Scientist: The target is a GRF-type domain-containing protein from Triticum, possibly just one domain of it: MASASSSSSHRSPRSMAFSGQSPVPYREPPMAYSPEKVCHCKVKAPRWISWSIANPGRRYYNCSQSLGYDCGYFKWHDDPLDKFVSTLLGDLRDVVNRLKTEVRKLKTEKS

The starting minibinder is: SKNKLSYEQIIELIFMLTEDLYDLANDDSGDSDGQSWNSDDDDDSDDSDDNDSALKKILKKQNKITKSYKKKLEAKMAS

Backbone model:
């Protein structure tokens, strides 16, 4: 319902998207992909990006919960990541999370 | 097989992660508005800046991190 509409998504992250050779805007809405996959509920399943330890950056589908419950559907879109990619994205995620913690602390103490 | 993450998707993920940090740092007031963030104004802004300076250092570090990881990926693809 409503949240999808604010997806005027809108605010493209200008920082680097076009600083030269940026490929394409990122942040595809979960339902924008094609061809569709349907969950066990027979409704189009959203596609997300995992940031788990084992599968950072790997896209997957799950239940949309459009019928008010989770049918348990789960399916990977991408093949298992090779070791280089998994390590690269996992290390980057960890560094970014550490920096996010520093930013939050600075904002909390900033008064 | 056929659904292996492409170089361009990995590059986008790198940018997404680092932009997420950038968005967090700017989140004080920036609600998905027009991002009038890059005003061309001088930055002769004040010097009372220790917290702001620390935030800017983190953002500069993030930019260096993004470039470093992009280089790692490019070196891998060149081999």
């Amino acid at each position: 319902m409503a949240s999808a509409s604010s997806s005027s998504s809108h605010r493209s992250p200008r920082s680097m998207a076009f600083s030269g050779q940026s490929p394409v805007p990122y942040r595809e809405p979960p339902m924008a992909y094609s061809p569709e996959k349907v969950c066990h509920c027979k409704v189009k399943a959203p596609r997300w990006i995992s940031w788990s330890i084992a599968n950072p950056g790997r896209r997957y589908y799950n239940c949309s919960q459009s019928l008010g419950y989770d049918c348990g559907y789960f399916k990977w879109h991408d093949d298992p990541l090779d070791k280089f990619v998994s390590t690269l994205l996992g290390d980057l995620r960890d560094v970014v999370n550490r920096l996010k913690t520093e930013v939050r602390k600075l904002k909390t103490e900033k008064s | 097989s056929k659904n292996k993450l492409s170089y361009e998707q990995i590059i986008e993920l790198i940018f997404m992660l680092t932009e997420d940090l950038y968005d967090l740092a700017n989140d004080d007031s920036g609600d998905s508005d027009g991002q009038s963030w890059n005003s061309d104004d001088d930055d002769d802004s004040d010097d009372s800046d220790d917290n702001d300076s620390a935030l800017k250092k983190i953002l500069k570090k993030q930019n260096k991190i993004t470039k470093s990881y992009k280089k790692k990926l490019e070196a891998k693809m060149a081999s």

All structures and effects on binding here come from computation, not experiment.

The first trial is D20S. The binder's D20, in its first helix, forms a salt bridge with target K100. Is the mutant a better binder, worse, or equivalent?

Colleague: A better binder, by prediction, so it becomes the baseline, the best design so far and the one we mutate next. Serine hydrogen-bonds to K100, and binder L17 gains contact with target P23, though a few contacts elsewhere fade. A smaller polar side chain may fit more easily while still satisfying the lysine.

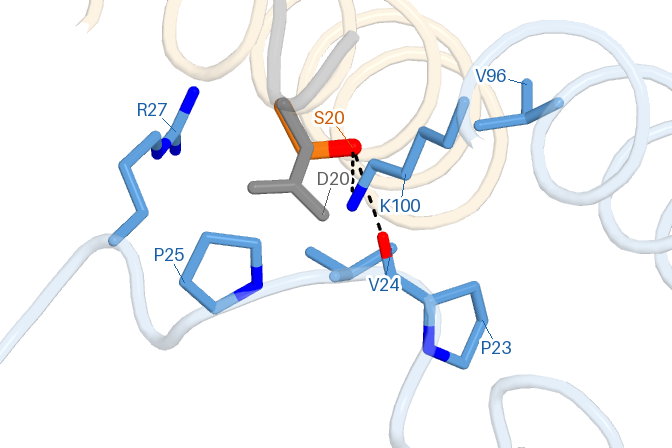
D20S near target P23, R27, V96 and K100, with the old side chain gray, the new one orange and target residues blue. Dashes in these pictures mark polar contacts in a single prediction; the description keeps to bonds found in a majority of the models.

Scientist: L13, in the same helix, rests against target I49, W51, G57 and L89. Will L13V let the binder engage more strongly?

Colleague: No, the predicted outcome is far worse. No reliable pose emerges, so there are no new contacts to read. Valine is shorter and less suited to helices, and may fail to fill this hydrophobic patch.

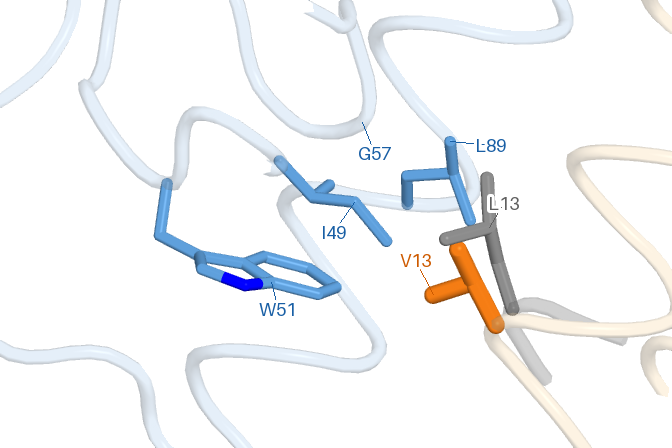
L13V with target I49, W51, G57 and L89.

Scientist: One turn along, L17 touches target P23, W51, L92 and R93. Is the interaction likely to be reinforced by L17E?

Colleague: No, likely undermined. Glutamate keeps L92 and reaches V96 but loses the others, and no salt bridge with R93 appears. New contacts between the first helix and target Y26 don't make up for it. A charge is probably costly in such nonpolar surroundings.

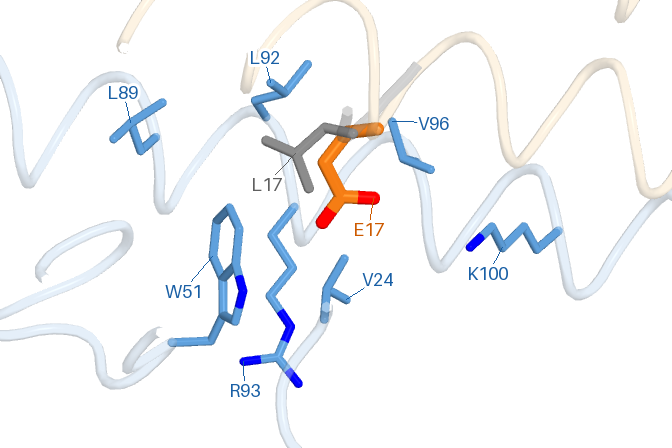
L17E among target W51, L92, R93 and V96.

Scientist: K76, late in the binder's second helix, lies against target F84. Is K76L an upgrade?

Colleague: No, a large predicted downgrade, with no dependable model of the complex. Leucine looks like a natural partner for phenylalanine, and the contacts don't explain the loss. Perhaps lysine's long chain can cover the ring while its charged tip stays in water.

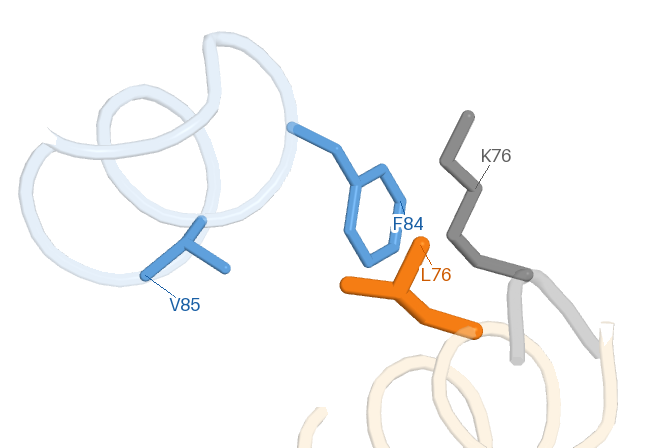
K76L beside target F84 and V85.

Scientist: Y69, also in the second helix, meets target L88, D91 and L92. Would you keep the Y69F variant or drop it?

Colleague: Drop it; predicted binding suffers. Phenylalanine touches the same residues, while elsewhere small gains and losses trade off. The missing hydroxyl may suit the polar edge by D91, but the model shows no hydrogen bond there, so that is a guess.

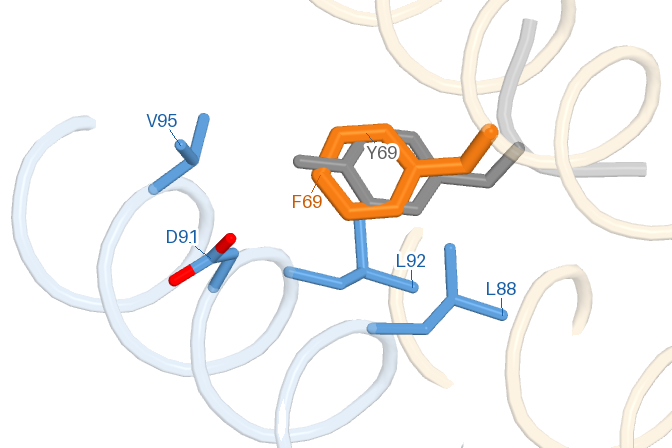
Y69F with target L88, D91, L92 and V95.

Scientist: F15 is in the first helix and has no consistent contact with the target. How do you rate F15D: better, worse, or equivalent?

Colleague: Better in the predictions, making D20S+F15D the baseline. Aspartate doesn't engage the target either. However, binder Q62 and I65 now meet target L99 and V95, while the contacts with target P23 and from binder N51 to target L106 drop away. Any benefit seems indirect, perhaps from replacing an unused hydrophobic ring and letting the helices settle differently.

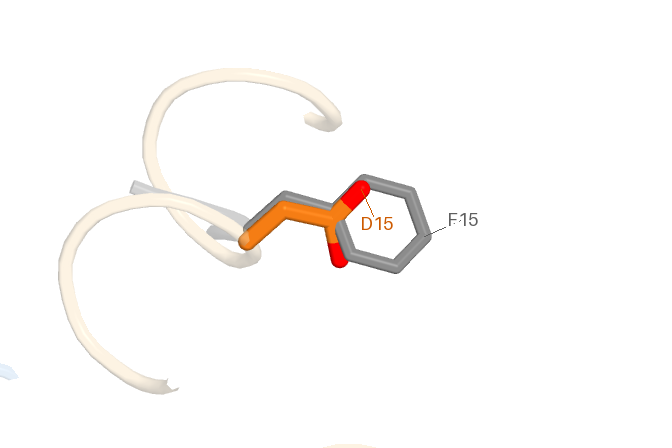
F15D, with no target residue near enough to draw.

Scientist: Back to L13, against target I49, W51, G57 and L89. Does L13G give a stronger hold?

Colleague: No, a much weaker one is expected. Glycine only grazes I49 and W51. The binder's N-terminal loop loses contacts with target D78, D79 and L81, and binder E12 comes near the like-charged target E28. Together with valine, this suggests the patch needs leucine's reach and a stable helix behind it.

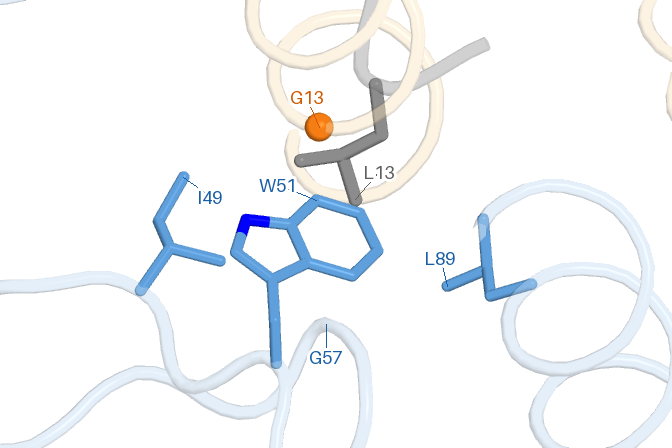
L13G with target I49, W51, G57 and L89.

Scientist: In this baseline, L17 touches target W51, L92 and R93. Is L17N likely to reinforce the interface?

Colleague: No, likely undermined, and severely. Asparagine keeps W51 and picks up V96 but gives up L92 and R93, despite a new salt bridge from binder E19 to target R27. Since a neutral amide loses out as well as glutamate, the trouble is probably polarity in general at this site.

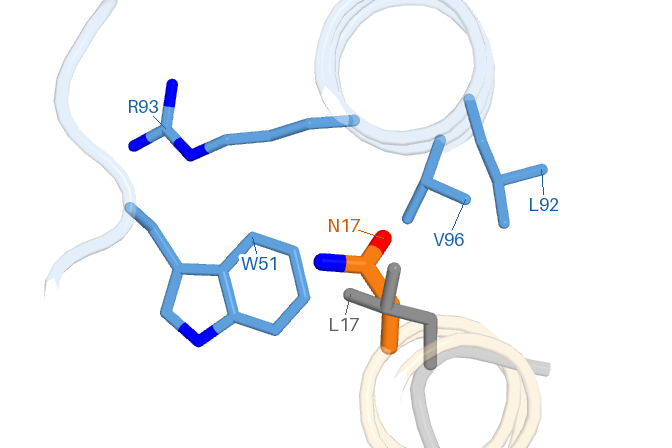
L17N near target W51, L92, R93 and V96, with the old binder overlaid on the new pose.

Scientist: L5, in the N-terminal loop, sits against target D78 and L81. Would L5M be an upgrade?

Colleague: Yes, a predicted upgrade, so L5M joins the baseline. Methionine keeps both partners, and binder Q9 gains a hydrogen bond to target R59. The flexible, still hydrophobic side chain may let the start of the first helix seat more comfortably.

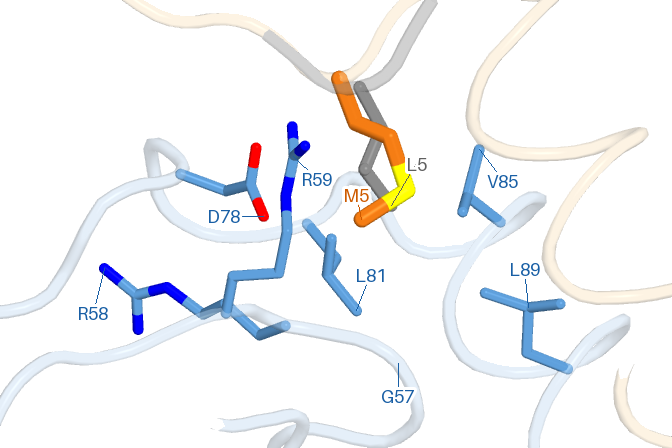
L5M near target R59, D78, L81 and V85.

Scientist: W37 lies in the long loop between the binder's helices, with no lasting target contact. Keep W37V or drop it?

Colleague: Either way; predicted binding hardly shifts, so the baseline stands. Valine finds no partner either, which suggests the large ring adds little to the interface.

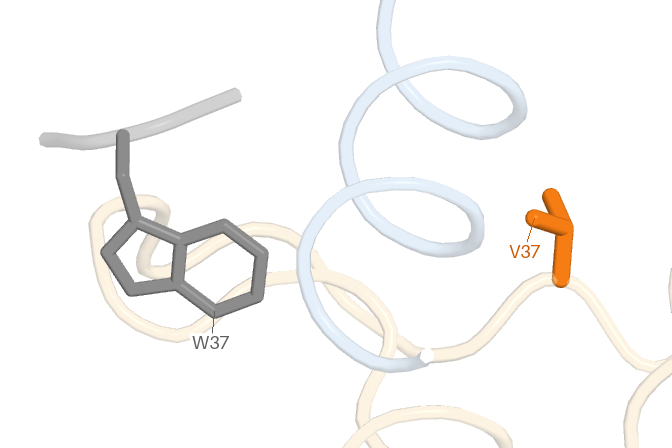
W37V with the old binder overlaid on the new pose and no target residue nearby.

Scientist: A25, at the end of the first helix, hydrogen-bonds through its backbone to target K107. Is A25V better, worse, or equivalent?

Colleague: Equivalent, as modelled, so alanine stays. Valine retains that bond and adds contact with target V103. The backbone bond doesn't require a particular side chain, and the extra contact may be too peripheral to matter.

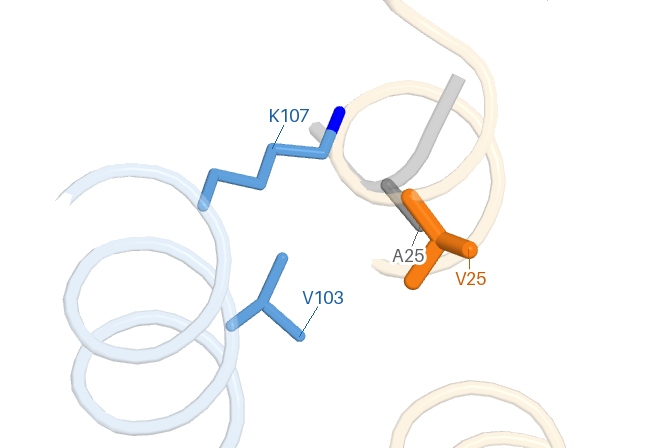
A25V beside target V103 and K107.

Scientist: I10, early in the first helix, leans on target V85. Will I10G make the binder engage more strongly?

Colleague: No, far less strongly, the prediction says. Glycine loses V85 and just brushes target L89. Binder N3, M5 and Q9 also lose contacts with target D79, D78 and R59, respectively. Removing the side chain probably leaves a gap and loosens the helix, unsettling this whole end.

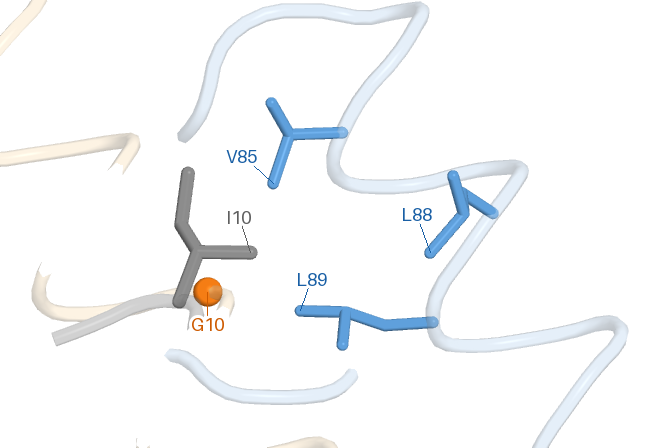
I10G with target V85, L88 and L89.

Scientist: Returning to W37, which has no regular partner on the target, is W37E likely to reinforce the interaction?

Colleague: No, likely left as is, and it isn't adopted. Glutamate makes no stable contact. Aromatic, aliphatic and acidic side chains all fare alike here, as you'd expect away from the interface.

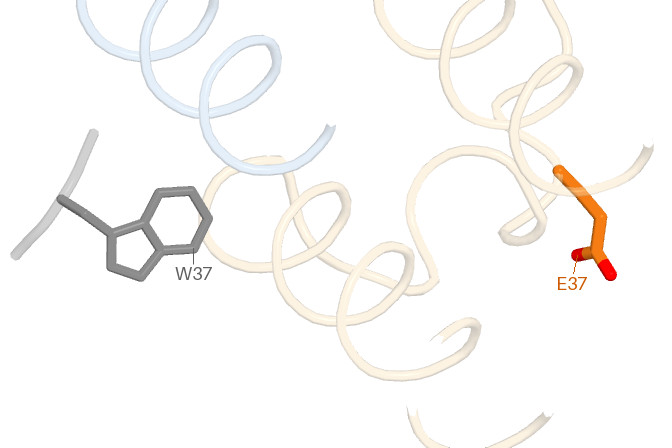
W37E, with the old binder superimposed on the new pose and no target residue in range.

Scientist: D49, near the end of that loop, also lacks a steady partner. Is D49T an upgrade?

Colleague: No, more of a sidegrade in the predictions, so aspartate remains. Threonine doesn't engage the target, and this particular charge seems dispensable.

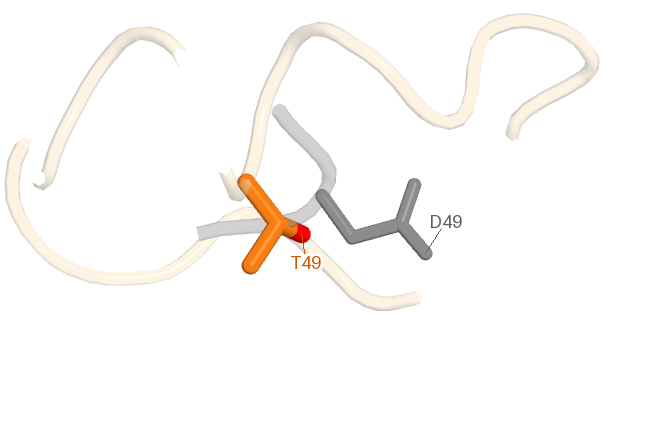
D49T, with the old binder overlaid on the new pose and no target residue close by.

Scientist: Nearby D47 has no persistent target contact. Would you keep D47E?

Colleague: Either way; computed binding is about the same, and the baseline is unchanged. Glutamate preserves the charge, and its extra length finds nothing on the target to hold.

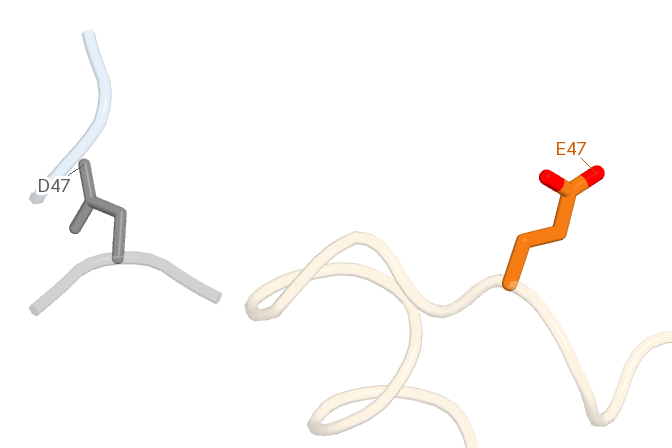
D47E, with the old binder superimposed on the new pose and no target residue near enough to show.

Scientist: N51, at the start of the second helix, hydrogen-bonds to the backbone of target L106 and touches target K110. What's your verdict on N51R: better, worse, or equivalent?

Colleague: Predicted to be equivalent, so it isn't carried forward. Arginine loses the hydrogen bond and only skims both residues. That bond probably contributes little at this edge, where water can take its place.

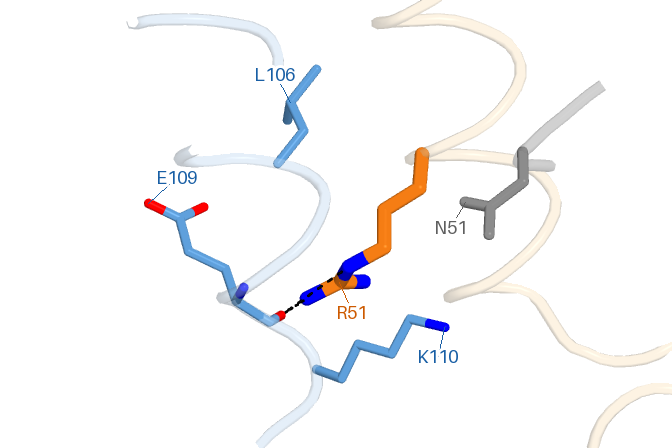
N51R near target L106, E109 and K110, with the old binder overlaid on the new pose.

Scientist: N38, in the long loop, makes no consistent target contact. Will N38Y strengthen engagement?

Colleague: No, it is expected to bind about as strongly, so asparagine stays. Tyrosine offers more surface, but the ring never settles against the target.

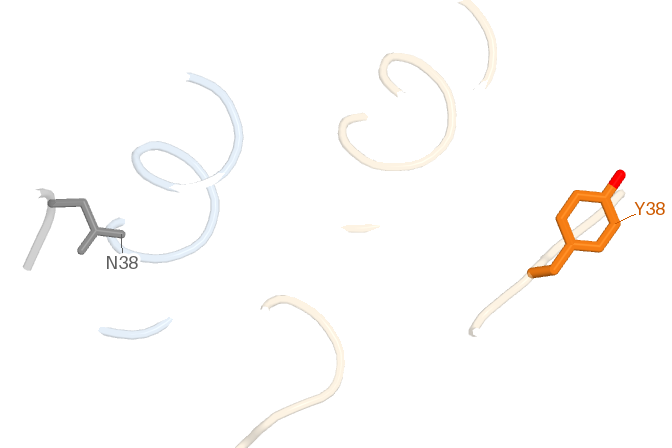
N38Y, with the old binder superimposed on the new pose and no target residue nearby.

Scientist: G34, in the same loop, has no lasting contact either. Is G34Y likely to reinforce binding?

Colleague: No, likely left as is, and we stay with the baseline. Tyrosine gains no partner, and the loop apparently doesn't need glycine's flexibility here.

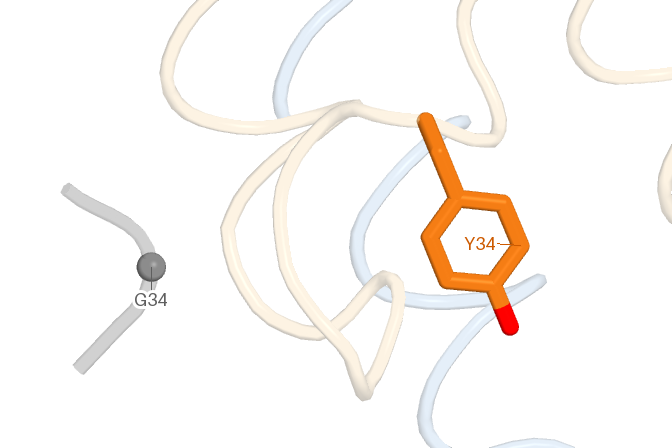
G34Y, with the old binder overlaid on the new pose and no target residue in range.

Scientist: K61, in the second helix, only grazes target L99. Is K61N an upgrade?

Colleague: No, a predicted sidegrade, so lysine stays. The shorter asparagine loses even that light touch. Binder L21, I58 and Q62 already contact L99, which may be why it isn't missed.

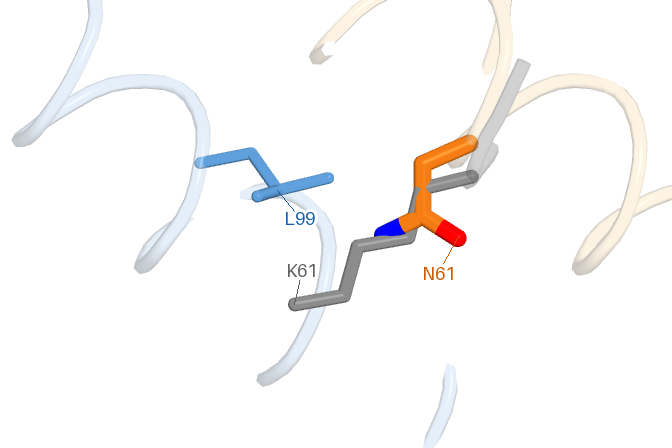
K61N beside target L99.

Scientist: Which design comes out best overall?

Colleague: The one carrying L5M+F15D+D20S, which is predicted to bind far better than the starting design: SKNKMSYEQIIELIDMLTESLYDLANDDSGDSDGQSWNSDDDDDSDDSDDNDSALKKILKKQNKITKSYKKKLEAKMAS

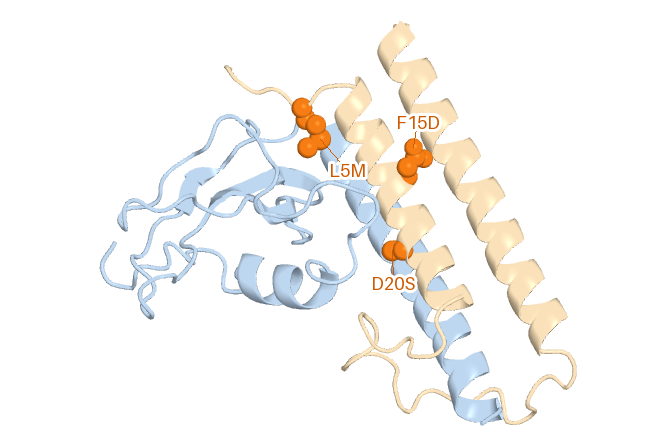
The final complex, with the target pale blue, the binder pale orange and the side chains that differ from the start as orange spheres.

Scientist: So what does this target want from a binder?

Colleague: The predictions favor a hydrophobic face on the first helix: isoleucine at binder position 10 against target V85, leucine at 13 against I49, W51, G57 and L89, and leucine at 17 against W51, L92 and R93. Binder I14, L21, L24, L55, I58 and I65 extend the nonpolar contact along the target's helix, though they weren't tested. On the second helix, the models prefer tyrosine to phenylalanine at 69, by target L88, D91 and L92, and lysine to leucine at 76, by target F84.

Around that core, they favor methionine at 5 against target D78 and L81, a small hydrogen-bonding serine at 20 for target K100, and aspartate over phenylalanine at 15, which makes no steady contact. They argue against shrinking 10 or 13, making 17 polar, or assuming that a more hydrophobic residue always helps. The mutations tried in the long loop and at 25, 51 and 61 leave predicted binding essentially unchanged.